# Fitting a two-helix minibinder to a bacterial DUF4160 protein

The binder covered a surface of loops and short strands on a bacterial DUF4160 domain-containing protein. Aromatic rings and aliphatic side chains offered places to pack, while an arginine and exposed backbone groups offered polar partners. All structures and binding outcomes here were computed, and none was tested by experiment.

Target sequence: MGEQKKVTFKYYFSENYNPVYVNGAYGGVGPHGEIIINFYLERYGIPHSHTHLINDDGSLGPQIEMEPPDYLSNVIRFVETGIILNLENAKRIHAWLGKKIEELEKTIISSNKPDISKGGAEEVEKKNH

Starting binder, 63 residues: SLSREEIIKRFQSFLKQFYEFESQLEEAIESGADGEEIEKLQMEEEQVQEKYSQFIKYLYKNQ

The two are predicted to dock like this:
Amino acid sequence: MGEQKKVTFKYYFSENYNPVYVNGAYGGVGPHGEIIINFYLERYGIPHSHTHLINDDGSLGPQIEMEPPDYLSNVIRFVETGIILNLENAKRIHAWLGKKIEELEKTIISSNKPDISKGGAEEVEKKNH
Amino acid sequence: SLSREEIIKRFQSFLKQFYEFESQLEEAIESGADGEEIEKLQMEEEQVQEKYSQFIKYLYKNQ
């Protein structure tokens, strides 16, 4: 019995395709039963200005202020992109991601390394071949 | 095109750099580093993040 059946998947990328580094997500269940995920990059606030004294000879002196001075108390989340999933597709993506995490963890367990971003490396390997 | 081994090496290098920057940032904050040092570390990490993003874009969009 049996001719083998095939399917070919072709990937076309938009002009705006630009993968970005993210380290978190937020979202929830939308009013129509969708799942909304917004991906962000979290970091500390960066001072946007520095103030220096001017020496008597006109040269730049020591720094005396930064604005805002409490920048370490401010955590910024740059929301890079978002996706909307129905429940069925969310289940498929969840299972896929779980499998990739497991594969990566098996690769690094013997190295005794700290938590490293795990998902992207293996996905790119598949794409390149 | 890059070989599979070269691609793996590049990803491992990027991951190591991200870990090192996050560790350095944590140590600097715990030691009371001023904003100038924190800004420098974050700027350096942003440069590596941009290089990583461009490498991923190259790998997916061109092959």

On the binder's first helix, F18 lay against target Y21, and L25 and I29 against target Y44. The second helix supplied most contacts, including a salt bridge from binder E46 to target R43.

## E36T and S53T

The variant with E36T and S53T was predicted to bind more weakly than the starting design. On the second helix, E36 had grazed target Y71, and S53 had hydrogen-bonded to the backbone of target P19. No reliable pose emerged to show which substitution mattered.

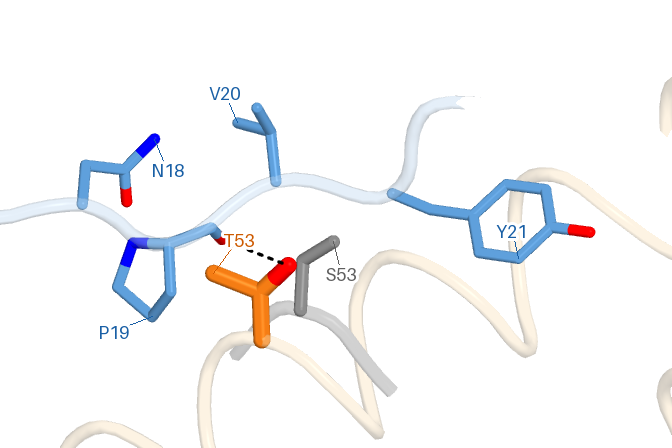
Binder S53T is shown beside target N18, P19, V20 and Y21, with the old side chain gray, the new one orange and target residues blue. In every panel, a dashed line is a polar contact in that particular model; the description keeps to bonds found in a majority of the models.

## V48A and S53T

Pairing V48A with S53T was a probable impairment to modelled binding. Binder V48, on the second helix, had made no lasting target contact, and the variant could not be placed with confidence. Suspicion fell on S53T, shared with the previous variant, but it was not isolated.

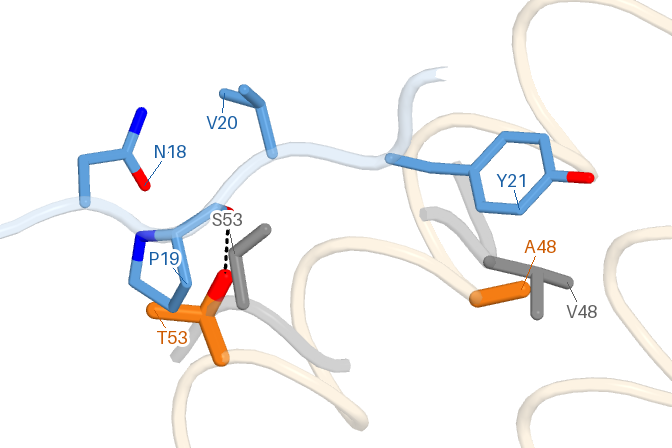
Binder S53T and V48A are shown with target N18, P19, V20 and Y21.

## E26K and E36T

With E26K and E36T, predicted affinity was maintained. Binder position 26, on the first helix, found no steady partner with either charge. Binder T36 hydrogen-bonded to target Q63, while binder K57 and K61 reached target Y17 and F13. These additions brought no clear advantage, so the starting design stayed.

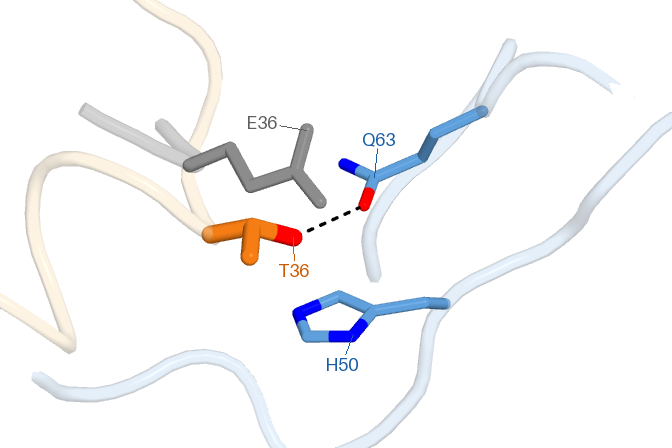
Binder E36T is shown with target H50 and Q63.

## Q42N, Q54K and Y60I

According to the structural model, Q42N, Q54K and Y60I together decreased binding. On the second helix, Q42 had lain against target Y44 and hydrogen-bonded to its backbone, Q54 had brushed target N18, and Y60 had met target F13 and Y17. A shorter amide or a missing ring could have undone such contacts, but the new pose was too uncertain to tell.

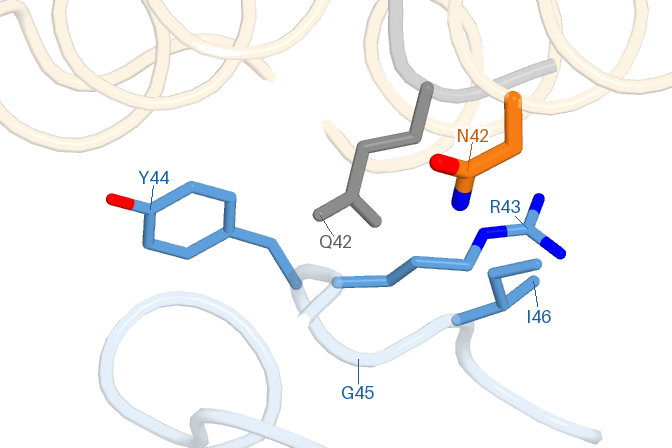
Binder Q42N is shown with target R43, Y44, G45 and I46.

## L2Q, Y52D and K61R

Once the binder acquired L2Q, Y52D and K61R, the complex was expected to be less stable. Binder loop residue L2 had lacked a steady partner, and binder K61 had only skimmed target S14 and E15. Binder Y52 had rested on target Y21, so trading its ring for a short, charged side chain seemed the likeliest cause, though no dependable pose supported that inference.

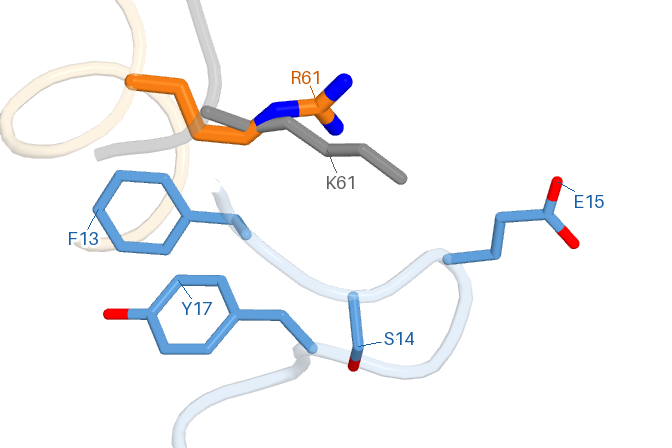
Binder K61R is shown with target F13, S14, E15 and Y17.

## F11A

When F11A was introduced into the starting design, predicted binding improved greatly, giving a new best design so far. Neither side chain at this first-helix position held a target contact, but the pose shifted. Binder F14 and L15 settled onto target Y21, and binder F18 onto target L41. The second helix lost contacts with target Y71, Y21 and Y17. Removing the bulky ring may have let the first helix bring its nonpolar face closer to the target.

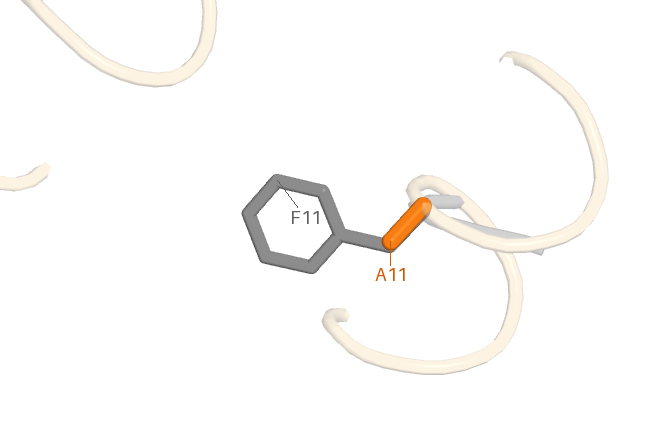
Binder F11A is shown with the old binder laid onto the new pose and no target residue near enough to draw.

## I38L

The I38L variant was a far weaker predicted binder than the best design so far. On the second helix, isoleucine had grazed target I46, whereas leucine lay against target Y71. The pose moved, and binder Y19 lost a hydrogen bond to target Y21. In this background, merely moving a side-chain branch apparently disturbed a distant part of the interface.

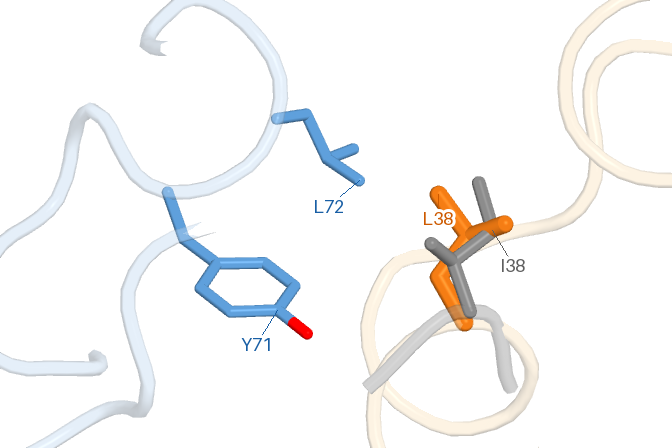
Binder I38L is shown with target Y71 and L72, the old binder laid onto the new pose.

## E39Q

E39Q was a probable wash for modelled binding and was not kept. The second-helix glutamate had lacked a steady partner, and glutamine only brushed target P47 and H50, suggesting that the charge mattered little in this design.

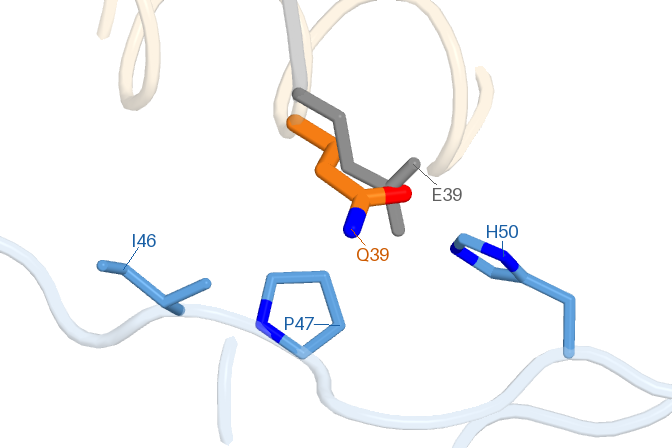
Binder E39Q is shown with target I46, P47 and H50.

## E36T and S53T alongside A11

With E36T and S53T added to the F11A design, predicted affinity worsened sharply. Binder position 36, previously unengaged, skimmed target H50, H52 and Q63. Binder T53 kept serine's hydrogen bond and added packing against target N18 and P19. Further contacts appeared with target Y71, Q63 and P47, so the contacts did not explain the decline.

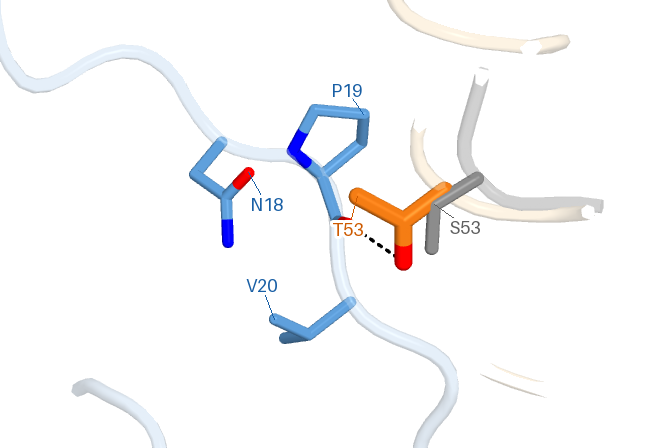
Binder S53T is shown with target N18, P19 and V20.

## R10E and A11F

In the model, R10E with A11F greatly decreased binding. Neither first-helix position engaged the target before or after, yet the pose shifted. Binder L15 and Y19 lost their contacts with target Y21, and binder F18 left target L41, while binder Q49 returned to target Y21. This resembled a partial undoing of F11A, although the neighbouring charge reversal could have contributed.

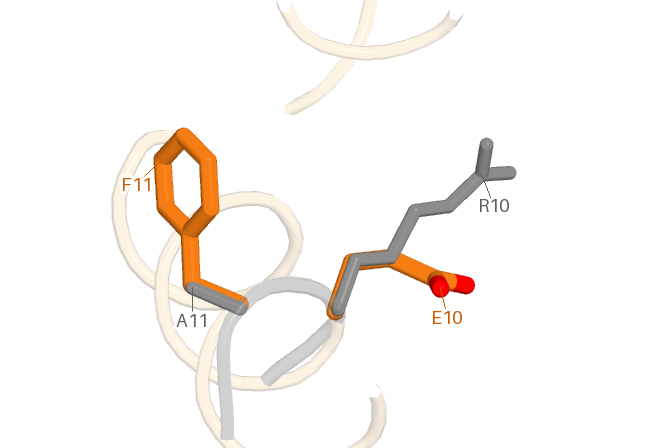
Binder A11F and R10E are shown with the old binder laid onto the new pose and no target residue near enough to draw.

## E26K, I38L and S53T

Given E26K, I38L and S53T, the binder was expected to form a more stable complex, and it became the best design so far. Binder K26 rested on target Y44, as the glutamate had. Binder L38 turned a glancing contact with target I46 into packing against I46 and P47. Binder T53 kept the hydrogen bond to the backbone of target P19 and nestled against target N18 and P19, plausibly through its extra methyl group. Since I38L alone had fared badly, its effect seemed to depend on its companions.

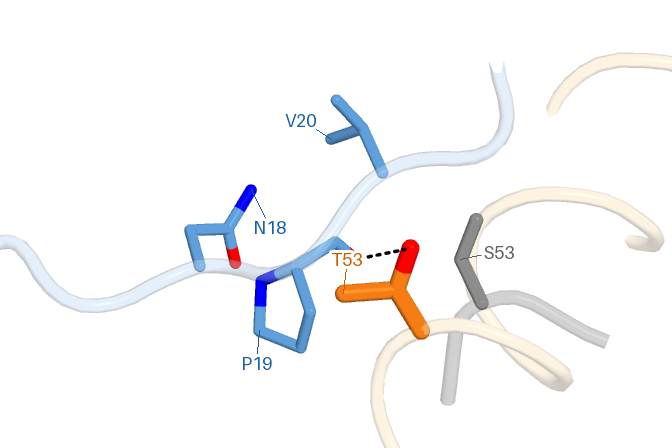
Binder S53T is shown beside target N18, P19 and V20.

## I8F, K26G and L38M

When I8F, K26G and L38M entered the best design so far, predicted binding declined steeply. All three replaced packing residues: binder I8 against the target helix at L104 and T107, K26 against target Y44, and L38 against target I46 and P47. Phenylalanine may have crowded its site, and glycine may have loosened the first helix, but no trustworthy pose was available to check.

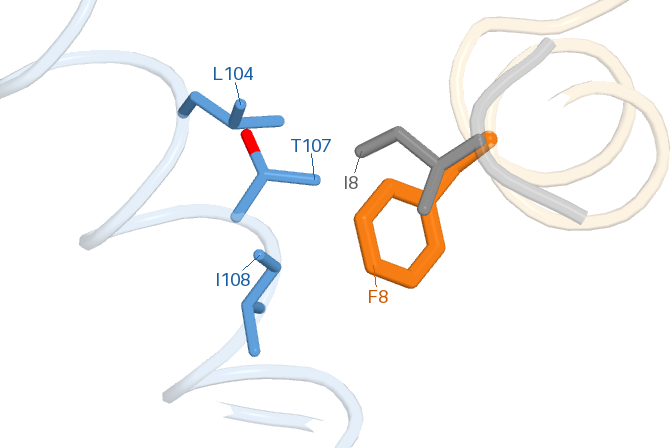
Binder I8F is shown with target L104, T107 and I108, the variant laid onto the earlier design's pose.

## E22L

The binder with E22L was predicted to bind far more weakly than the best design so far. This first-helix glutamate had lain against target R43 and Y44 and hydrogen-bonded to the latter's backbone. Leucine, whose side chain cannot form that bond, only grazed target Y44. Despite gains elsewhere, binder R4 lost its packing against target T107, and binder Y19 its hydrogen bond to target N23. The site appeared to favor a hydrogen-bond acceptor.

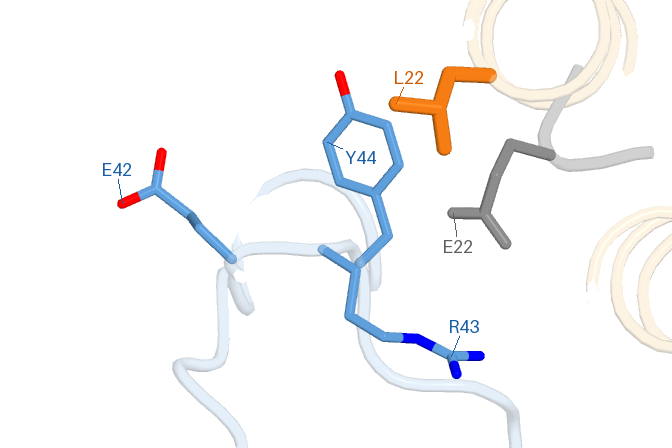
Binder E22L is shown with target E42, R43 and Y44.

## F14Y, F18L and E30D

F14Y, F18L and E30D, all on the first helix, were a probable major impairment to modelled binding. Binder position 14 lost target Y21, position 18 kept it but lost target L41, and position 30 stayed unengaged. The pose shifted, and binder R4 and I8 lost their packing against the target helix. Together, the added hydroxyl and the smaller leucine may have spoiled a close nonpolar fit.

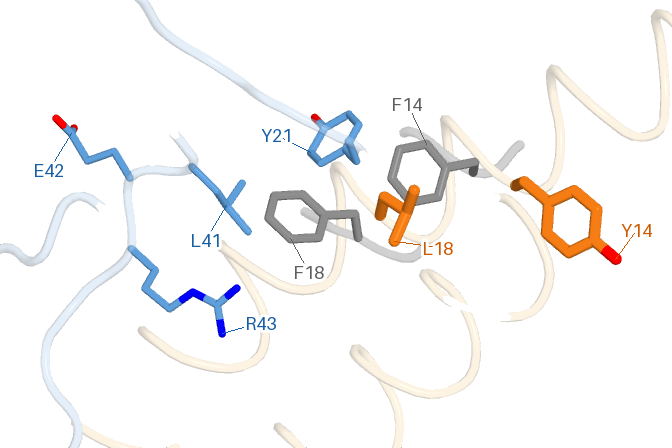
Binder F18L and F14Y are shown with target Y21, L41, E42 and R43.

## K26Y and T53V

After K26Y and T53V, predicted affinity worsened greatly, and no convincing pose remained. Binder K26 had leaned on target Y44, and binder T53 had hydrogen-bonded to target P19. Valine matches threonine's shape but lacks its hydroxyl, a plausible cost that could not be separated from that of the bulky tyrosine.

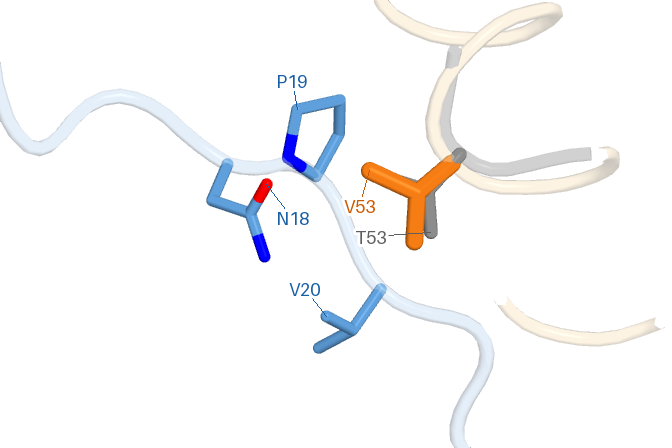
Binder T53V is shown with target N18, P19 and V20, the variant laid onto the earlier design's pose.

## A11F and E36T

According to the model, A11F with E36T increased binding, and both were kept. Unlike alanine, binder F11 now reached target Y21. Binder T36 brushed target H50, H52 and L60, where glutamate had made no steady contact. Binder I29 gained target S73, and binder D34 and G35 engaged target Q63. The substitutions kept since F11A may have given the ring a useful place, though neither new change was isolated here.

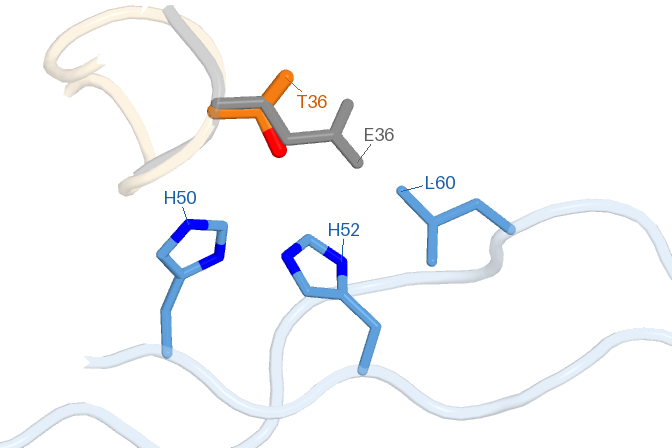
Binder E36T is shown with target H50, H52 and L60, the old binder laid onto the new pose.

## What the target wanted

That variant was the best overall, predicted to bind far better than the start. It carried E26K, E36T, I38L and S53T, with position 11 back at phenylalanine.

Final binder: SLSREEIIKRFQSFLKQFYEFESQLKEAIESGADGTELEKLQMEEEQVQEKYTQFIKYLYKNQ

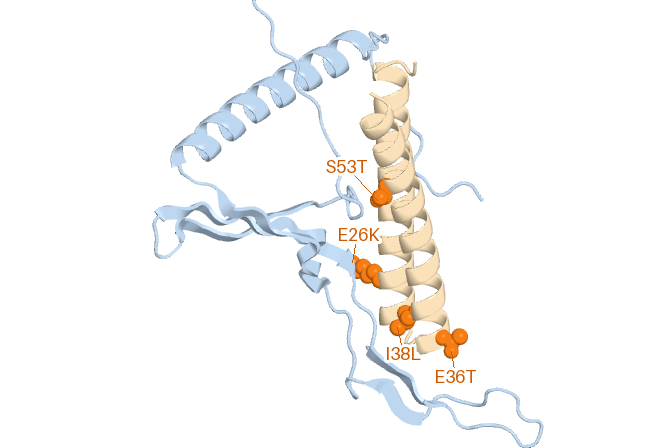
The whole final complex is shown with the target pale blue, the binder pale orange and side chains that differ from the start as orange spheres.

On the binder's first helix, the predictions favored nonpolar F11, F14, L15 and F18 around target Y21 and L41, aliphatic I8 against the target helix, and K26 and I29 against target Y44. On the second, they favored aliphatic L38 against target I46 and P47, and aromatic Y60 against target F13. The preferred polar anchors were binder Y19 at target Y21 and N23, binder E22 at the backbone of target Y44, and a small hydroxyl-bearing residue at binder position 53 for target P19.

The predictions argued against leucine at binder position 22, and against combinations that removed interface rings or hydrogen-bonding groups. They did not reliably reward extra contacts, and substitutions at binder positions 11, 36, 38 and 53 were favored only in particular backgrounds.